The target was a bacterial YdhG-like domain-containing protein, possibly a single domain of it. Its site combined a largely helical stretch from Glu109 to Glu125 with a second helical patch around Ala47, a strand bearing Val103, and a loop containing Asp91, Pro92 and Pro95.

Target sequence: MATMQPKSTRKPPEPSDDHAPIAAWIKSTMPDLQPILAHLDGQIRKALPEASYALKWKKAYYGLPDKGWVIELVAYDVSVNVVFFAGAKFDPPPPLGEGSRYVKVRSLEEAKATTVASWIGQAGEHPGWK

The binder was an antibody Fv, numbered here sequentially along each chain.

Starting design: VH: EVQLQESGPGLVKPSETLSLTCTVSGFSVSNRFVSWVRQPPGKGLEWLGVMFYYAGPFYNSVFKSRLTISKDNSKNQVSLKLSSVTAADTAVYYCARSENWDGIIQYWGQGTLVTVSS VL: DIVLTQSPDSLAVSLGERATINCRASESVYGILYNNLHWFQQKPGQPPKLLIYRASNRESGIPDRFSGSGSRTDFTLTISSLQAEDVAVYYCHQNVQLPLTFGGGTKVEIK

Computed backbone of the complex, before any changes:
């Protein structure tokens, strides 16, 4: 599916400076994921202080001026996907996906890994989904 | 060529502030992680903290109350201040940089000895 | 914090013989992709020099006699045939979590 993905017909979500929808969304996720999401959200906001936000399709989006959406968080039942829209250009690339690459985070220990912090920093340096 | 050079006073009096500067070349502090590490004479390596290029510093909690790390992008420098020093702070101080985004510390300065003498 | 415990504190080995240094982490250093455990060599008057990264990968320019192994919490640095220039202090280091930490060091000498 990933190697033959047709051009998306979805429009990028409208950005907002209001973080409250993401905070509320985190509280609605599975209890065991809430510490993971809270850590990732805090890390992203610290690394990308200019970030704008959106919550759409049950996904949290983090964007930057002139770069569009650079990070997406998706909550499942036992894991969080951290999606990097320019992830193919990262060093190292996140392990899953193709152009937009991602990693599955299953514990707070994994969320605290310096590799995740590094990918979040790299996301701020590349154009994403505009 | 990547180079890091520590500079500052080699002698500091007890209770005063140790102040060092890391001047770098071959890369920009605006897009690389720089750590400070020290080594008391005859002893092991102690990591003091890191300056993230995209965020503020992170400090080893042992030193956090006395430690300030800052950077100056225009001068390509990272600075270290350690307040209220004692003889236990006598050490060789290194600045060091990672090769890759993963933060492995590969490039080290030559180090500078700071002696705290009463 | 992740505590790295090296053993032994010092080691005397005859030239040409095998030297083995151990590092135990208080919690796993396997992050999302790798064992984030690295080995440094430090000779007197010099800064540390990276030998092995991510448990088992030799840094460019490091001789074949140096090798690393292990996973998660238990790691070993091996010098298969000790040379005179290998007299140094060896440190393990983790960068999986902040704060970054080093082991206490192992001094290697010629017997």
């Amino acid at each position: 599916m990933a190697t033959m993905q047709p051009k998306s017909t979805r429009k990028p979500p409208e950005p907002s400076d209001d973080h409250a929808p993401i905070a509320a969304w985190i509280k609605s996720t599975m209890p065991d994921l809430q510490p993971i999401l809270a850590h990732l959200d805090g890390q992203i906001r610290k690394a990308l202080p200019e970030a704008s936000y959106a919550l759409k399709w049950k996904k949290a989006y983090y964007g930057l001026p002139d770069k569009g959406w650079v990070i997406e968080l998706v909550a499942y039942d036992v894991s969080v996907n951290v999606v990097f829209f320019a992830g193919a250009k990262f060093d190292p690339p996140p392990p899953l996906g193709e152009g937009s690459r991602y990693v599955k985070v299953r514990s707070l220990e994994e969320a605290k890994a310096t590799t995740v912090a590094s990918w979040i920093g790299q996301a701020g340096e590349h154009p994403g989904w505009k | 060529e990547v180079q890091l050079q520590e500079s500052g006073p080699g002698l500091v009096k007890p209770s005063e502030t140790l102040s060092l500067t890391c001047t770098v070349s071959g890369f920009s502090v605006s897009n690389r992680f720089v750590s400070w590490v020290r080594q008391p004479p005859g002893k092991g390596l102690e990591w003091l903290g890191v300056m993230f290029y995209y965020a503020g510093p992170f400090y080893n909690s042992v030193f956090k109350s006395r430690l300030t790390i800052s950077k100056d992008n225009s001068k390509n420098q990272v600075s270290l201040k350690l307040s209220s020093v004692t003889a236990a702070d006598t050490a060789v101080y290194y600045c060091a940089r990672s090769e890759n985004w993963d933060g492995i510390i590969q490039y080290w300065g030559q180090g500078t000895l700071v002696t705290v003498s009463s | 914090d992740i505590v790295l415990t090296q053993s032994p504190d010092s080691l005397a080995v005859s030239l040409g013989e095998r030297a083995t240094i151990n590092c135990r982490a208080s919690e796993s250093v396997y992050g999302i992709l790798y064992n984030n455990l690295h080995w440094f060599q430090q000779k007197p008057g010099q800064p540390p020099k990276l030998l092995i990264y991510r448990a088992s990968n030799r840094e460019s320019g490091i001789p074949d006699r140096f090798s690393g192994s292990g996973s998660r919490t238990d790691f070993t640095l091996t010098i298969s045939s000790l040379q005179a220039e290998d007299v140094a202090v060896y440190y393990c280091h983790q960068n999986v979590q902040l704060p970054l930490t080093f082991g206490g060091g192992t001094k290697v000498e010629i017997k």

Every structure and binding outcome here came from computational prediction, and none was measured. Each trial mutated the incumbent, the best design up to that point, and was compared with it.

## Trial 1: light-chain 34

With valine in place of light-chain Tyr34, the target was predicted to find the binder a much looser partner. This CDR-L1 tyrosine had only grazed the target's Pro92, yet the variant could not be placed reliably on the target. So slight a contact hardly explained the loss; the ring may have supported its own loop. The starting design remained the incumbent.

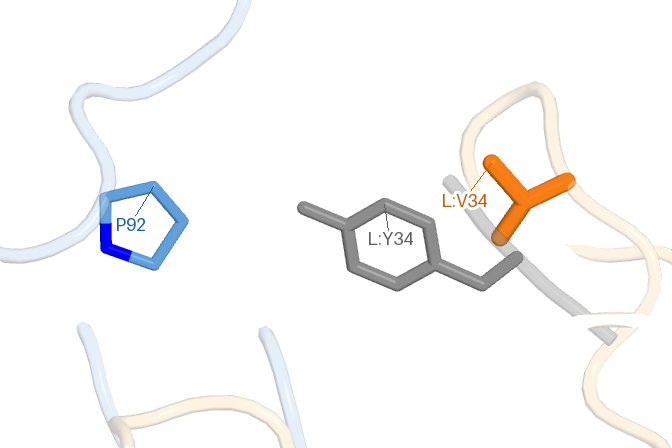
Valine in place of light-chain Tyr34 near target Pro92, with the old side chain gray, the new one orange and target residues blue. Only one of the repeated predictions is pictured each time, with dashes for its possible hydrogen bonds; the description keeps to bonds found in a majority of the models.

## Trial 2: heavy-chain 32 and 103

Consider tyrosine in place of heavy-chain Arg32 and aspartate in place of heavy-chain Gly103: predicted affinity fell sharply. Neither original residue, in CDR-H1 and CDR-H3 respectively, had touched the target consistently, so contacts did not explain why the binding pose became uncertain. Both mutations shifted the charge in the negative direction, and one removed a flexible glycine. The pair was discarded.

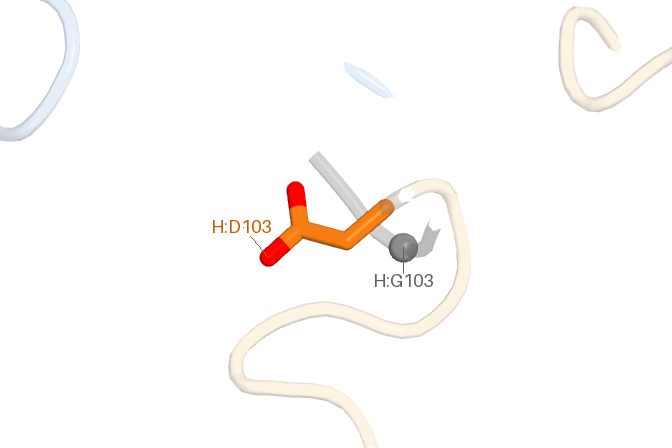
Aspartate in place of heavy-chain Gly103, overlaid on the incumbent's pose, with no target residue near enough to draw.

## Trial 3: light-chain 32 and 96

Once the light chain carried alanine in place of Ile32 and leucine in place of Val96, it gave a binder predicted to hold far more loosely. Ile32, in CDR-L1, had nestled against the target's Val103, Glu110, Val116 and Trp119, while Val96, in CDR-L3, had made a backbone-to-backbone hydrogen bond with target Thr114. No dependable pose remained. Alanine probably underfilled the mostly hydrophobic patch, although its effect was not isolated. Neither mutation was kept.

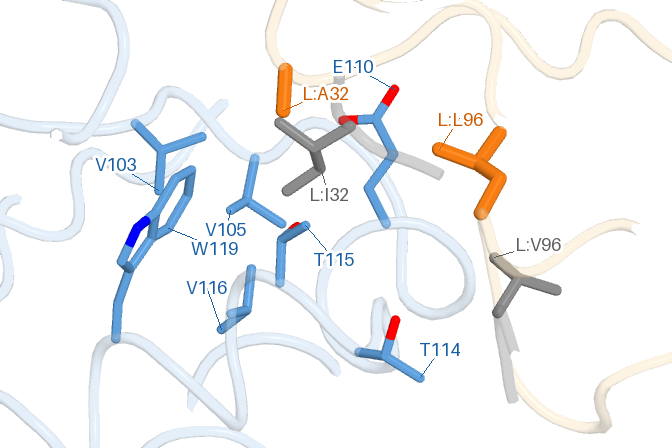
Alanine in place of light-chain Ile32 and leucine in place of Val96, with target Val103, Glu110, Thr114, Val116 and Trp119.

## Trial 4: heavy-chain 54 and light-chain 34

Arginine in place of heavy-chain Tyr54, with leucine in place of light-chain Tyr34, was flagged for a large predicted affinity loss. Tyr54, in CDR-H2, had rested on the target's Ala47 and Gly121 and hydrogen-bonded to the backbone of Ala117. A flexible, charged arginine might have suited that surface poorly, but the ring beside target Pro92 was also gone. The model settled on no clear pose, and the incumbent stood.

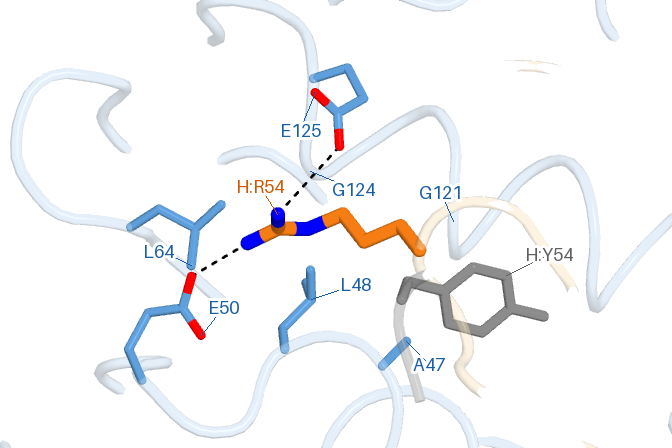
Arginine in place of heavy-chain Tyr54, with target residues including Ala47, Glu50, Gly121 and Glu125.

## Trial 5: heavy-chain 54 and light-chain 32

The forecast for phenylalanine in place of heavy-chain Tyr54 and leucine in place of light-chain Ile32 was greatly weakened binding. Both mutations looked conservative, yet the pose became unreliable. Phenylalanine lacked the hydroxyl that presumably bonded to target Ala117, and leucine presented differently placed branches to target Val103 and Trp119. Either could have mattered, and both were dropped.

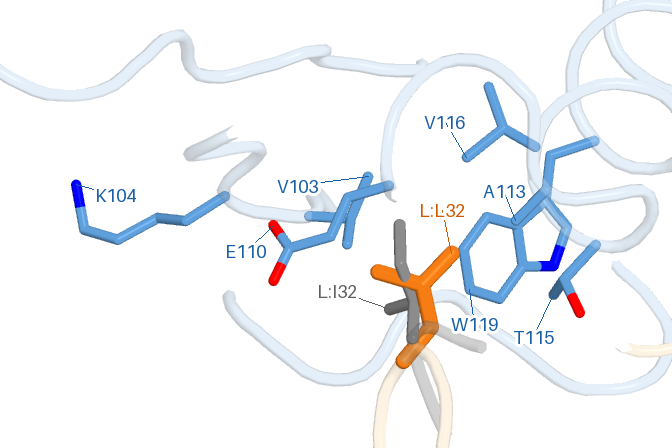
Leucine in place of light-chain Ile32, with target residues including Val103, Glu110, Val116 and Trp119.

## Trial 6: light-chain 33

Given tryptophan in place of light-chain Leu33, the binder was predicted to be a far looser partner. This CDR-L1 leucine had fitted against the target's Pro95 and Trp119, and the variant had no trustworthy pose. The much larger ring probably exceeded the available room, so leucine stayed.

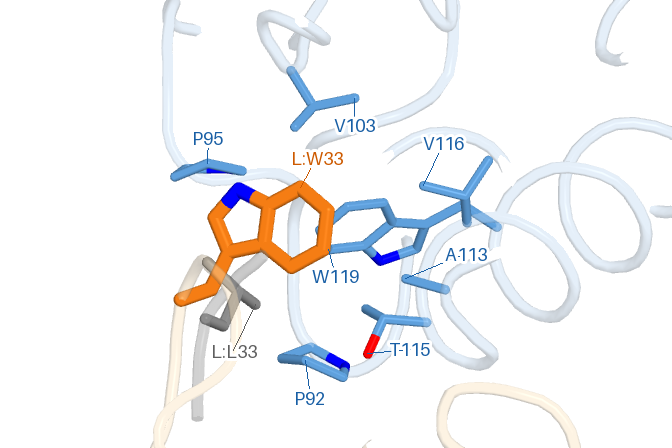
Tryptophan in place of light-chain Leu33, with target residues including Pro92, Pro95, Val103 and Trp119.

## Trial 7: light-chain 97

Consider tyrosine in place of light-chain Gln97: predicted affinity rose. The CDR-L3 glutamine had only brushed target Thr114, whereas tyrosine lay against Glu109, Lys112 and Ala113. A broad ring can cover the nonpolar stems of charged side chains while leaving its hydroxyl in water, which plausibly explained the gain. This variant became the incumbent.

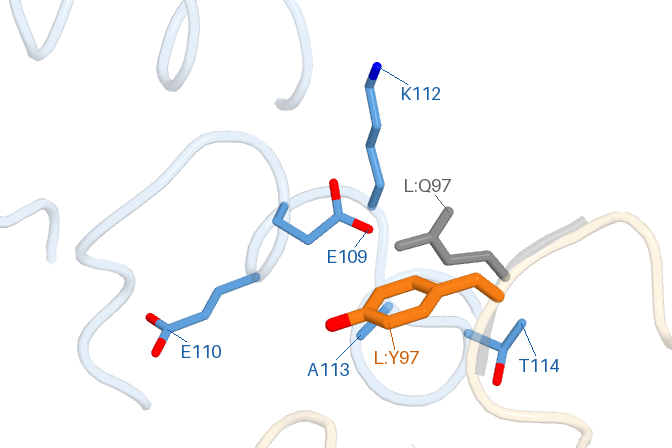
Tyrosine in place of light-chain Gln97, with target Glu109, Glu110, Lys112, Ala113 and Thr114.

## Trial 8: light-chain 96 and 98

Once threonine stood in place of light-chain Val96 and phenylalanine in place of Leu98, the modelled binder held more tightly. Threonine, close to valine in shape, preserved the backbone hydrogen bonds to target Thr114. Phenylalanine leaned on that same residue, which leucine had scarcely reached. The added packing was a plausible cause, though the mutations were not tested separately. Both were carried forward.

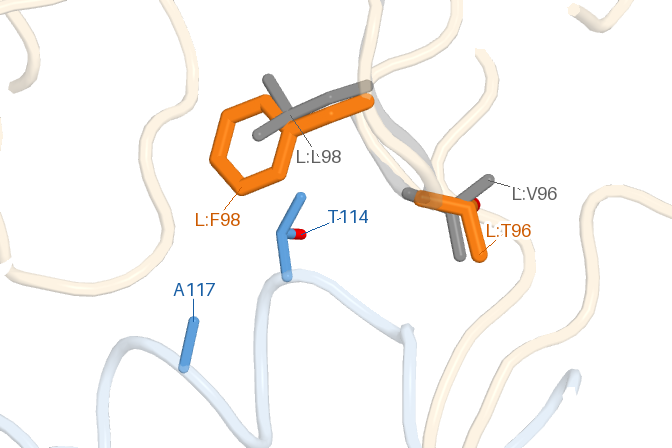
Threonine in place of light-chain Val96 and phenylalanine in place of Leu98, with target Thr114 and Ala117.

## Trial 9: light-chain 32 and 97

Methionine in place of light-chain Ile32, with glutamine in place of Tyr97, raised a flag for much lower predicted affinity. Ile32 had contacted the target's Val103, Glu110 and Trp119, and Tyr97 the patch around Lys112; the variant could not be positioned with confidence. Restoring glutamine undid an earlier gain, and flexible methionine may also have fitted less well than isoleucine. The incumbent was retained.

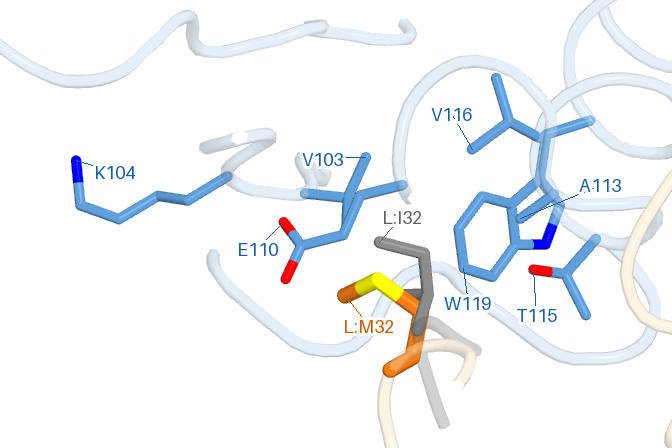
Methionine in place of light-chain Ile32, with target residues including Val103, Glu110, Val116 and Trp119.

## Trial 10: heavy-chain 53 and 99

Threonine in place of heavy-chain Tyr53 and arginine in place of heavy-chain Glu99 were expected to strengthen binding. The CDR-H2 mutation gave up a contact with target Glu125, and position 99, in CDR-H3, had no lasting target contact before or after. However, neighboring heavy-chain Asn100 gained a hydrogen bond to target Asp91. The benefit was thus probably indirect, perhaps through loop shape or a more positive charge near acidic target residues. Both mutations entered the incumbent.

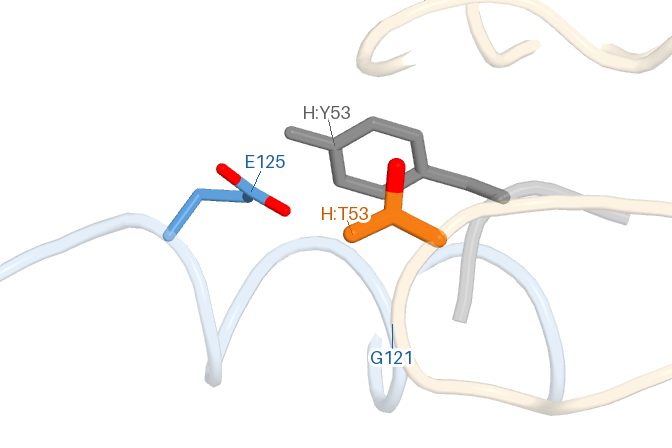
Threonine in place of heavy-chain Tyr53, with target Gly121 and Glu125.

## Trial 11: heavy-chain 58

With tyrosine in place of heavy-chain Phe58, the target was predicted to find an essentially unchanged partner. The CDR-H2 phenylalanine had made no consistent contact, and tyrosine only skimmed the target's Gln43 and Ala117. The extra hydroxyl apparently added little, and phenylalanine was kept.

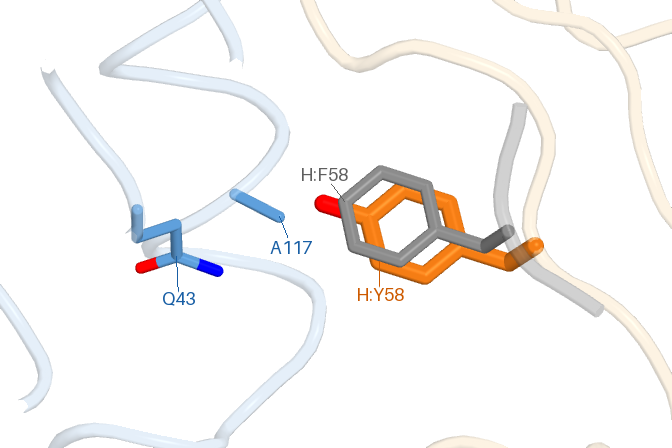
Tyrosine in place of heavy-chain Phe58, with target Gln43 and Ala117.

## Trial 12: heavy-chain 33 and light-chain 96

Consider proline in place of heavy-chain Phe33 and leucine in place of light-chain Thr96: computed affinity dropped steeply. The CDR-H1 phenylalanine had pressed against target Ser118, a contact that proline lost, and light-chain Tyr34 also lost its packing against target Pro92. Leucine kept the backbone bonds to target Thr114. That cast suspicion on proline, which restricts backbone shape, but did not clear leucine, which had also appeared in trial 3. Neither was adopted.

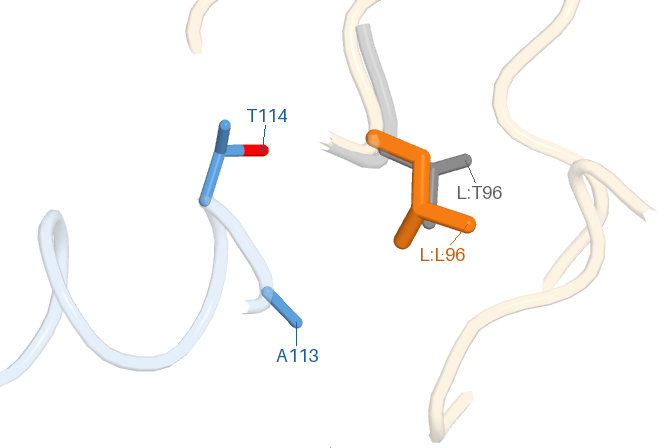
Leucine in place of light-chain Thr96, with target Ala113 and Thr114.

## Trial 13: heavy-chain 101 and light-chain 34

Once arginine was put in place of heavy-chain Trp101 and tryptophan in place of light-chain Tyr34, predicted binding was much looser. The CDR-H3 tryptophan had covered the target's Gly121, Gln122 and Glu125. Arginine kept the Gln122 contact and a backbone bond to Ser118, and formed a salt bridge with Glu125, but it lost Gly121. The bond from heavy-chain Asn100 to target Asp91 also disappeared, while light-chain Trp34 still met target Pro92.

An exposed salt bridge may have been poor compensation for a flat ring on the helix, though the light-chain mutation could have contributed. The incumbent stood.

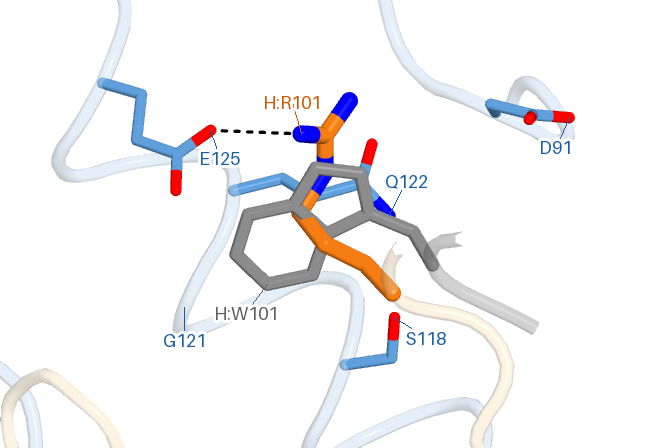
Arginine in place of heavy-chain Trp101, with target Asp91, Ser118, Gly121, Gln122 and Glu125.

## Trial 14: heavy-chain 56 and light-chain 36

Threonine in place of heavy-chain Gly56, with glutamine in place of light-chain Asn36, was flagged for a predicted affinity gain. The CDR-H2 threonine hydrogen-bonded to target Lys46, where glycine had made no regular contact. The CDR-L1 glutamine lightly touched target Thr114 as well as Thr115, which asparagine had already grazed.

Elsewhere, heavy-chain Phe58 settled against Lys46, heavy-chain Tyr54 regained its bond to Ala117, and light-chain Ile32 regained Val116. These gains apparently outweighed the loss of the Tyr54 contact with Glu125 and the Asn100 bond to Asp91. Credit belonged to the pair, and both mutations were kept.

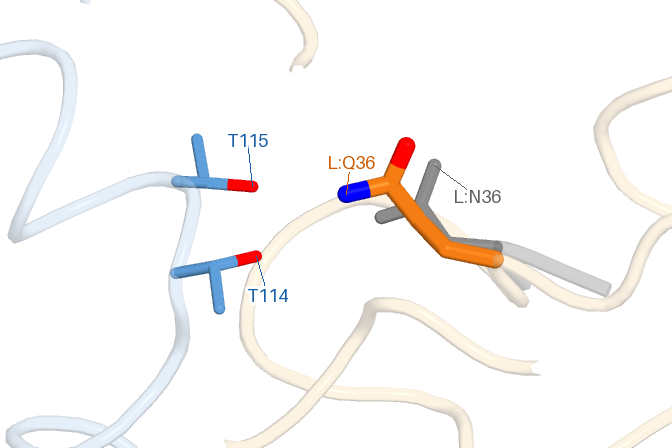
Glutamine in place of light-chain Asn36, with target Thr114 and Thr115.

## Trial 15: heavy-chain 54 and 103

The prediction for glycine in place of heavy-chain Tyr54 and asparagine in place of heavy-chain Gly103 was weaker binding. Tyrosine had spanned the target's Gln43, Lys46, Ala47 and Ala117 and bonded to the Ala117 backbone; glycine managed only a faint contact with Ala47. Position 103 still had no stable target contact. Heavy-chain Phe52 gained packing against Ala117, while Trp101 lost Gly121. Removing the ring was the likelier cause, though it was not isolated, and the incumbent was retained.

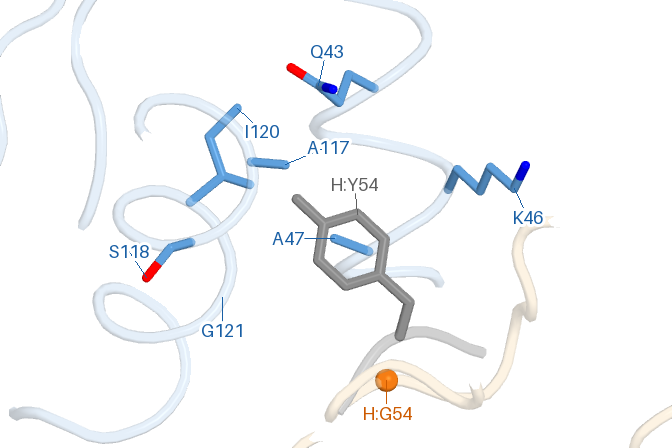
Glycine in place of heavy-chain Tyr54, with target residues including Gln43, Lys46, Ala47 and Ala117.

## What the target favored

The best design was that of trial 14, predicted to bind far better than the start and with a confidently modelled interface. It had acquired heavy-chain Thr53, Thr56 and Arg99, and light-chain Gln36, Thr96, Tyr97 and Phe98.

Final design: VH: EVQLQESGPGLVKPSETLSLTCTVSGFSVSNRFVSWVRQPPGKGLEWLGVMFTYATPFYNSVFKSRLTISKDNSKNQVSLKLSSVTAADTAVYYCARSRNWDGIIQYWGQGTLVTVSS VL: DIVLTQSPDSLAVSLGERATINCRASESVYGILYNQLHWFQQKPGQPPKLLIYRASNRESGIPDRFSGSGSRTDFTLTISSLQAEDVAVYYCHQNTYFPLTFGGGTKVEIK

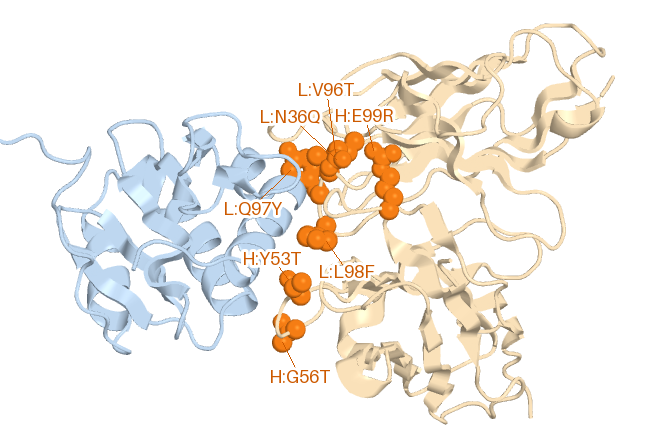
The whole final complex, with the target pale blue, the binder pale orange and side chains that differ from the start as orange spheres.

On the light chain, the predictions favored medium-sized aliphatic side chains, Ile32 and Leu33, against the hydrophobic patch around target Trp119, with Tyr34 retained beside them. They favored backbone hydrogen bonds from positions 95 and 96 to target Thr114, flanked by aromatic rings: Tyr97 over target Glu109, Lys112 and Ala113, and Phe98 on Thr114. Light-chain Glu27 remained near the like-charged target Glu109, a possible liability that went untested.

On the heavy chain, they favored Tyr54 bridging the helical patches at target Ala47 and Ala117, a small hydrogen-bonding side chain at position 56 for target Lys46, and the broad ring of Trp101 across target Gly121, Gln122 and Glu125.

The clearest mutations to avoid, each tested alone, were tryptophan at light-chain 33 and valine at light-chain 34. Replacing light-chain Ile32 or heavy-chain Phe33, Tyr54, Trp101 or Gly103 was also disfavored, but only in paired mutations, so the case against each was less certain.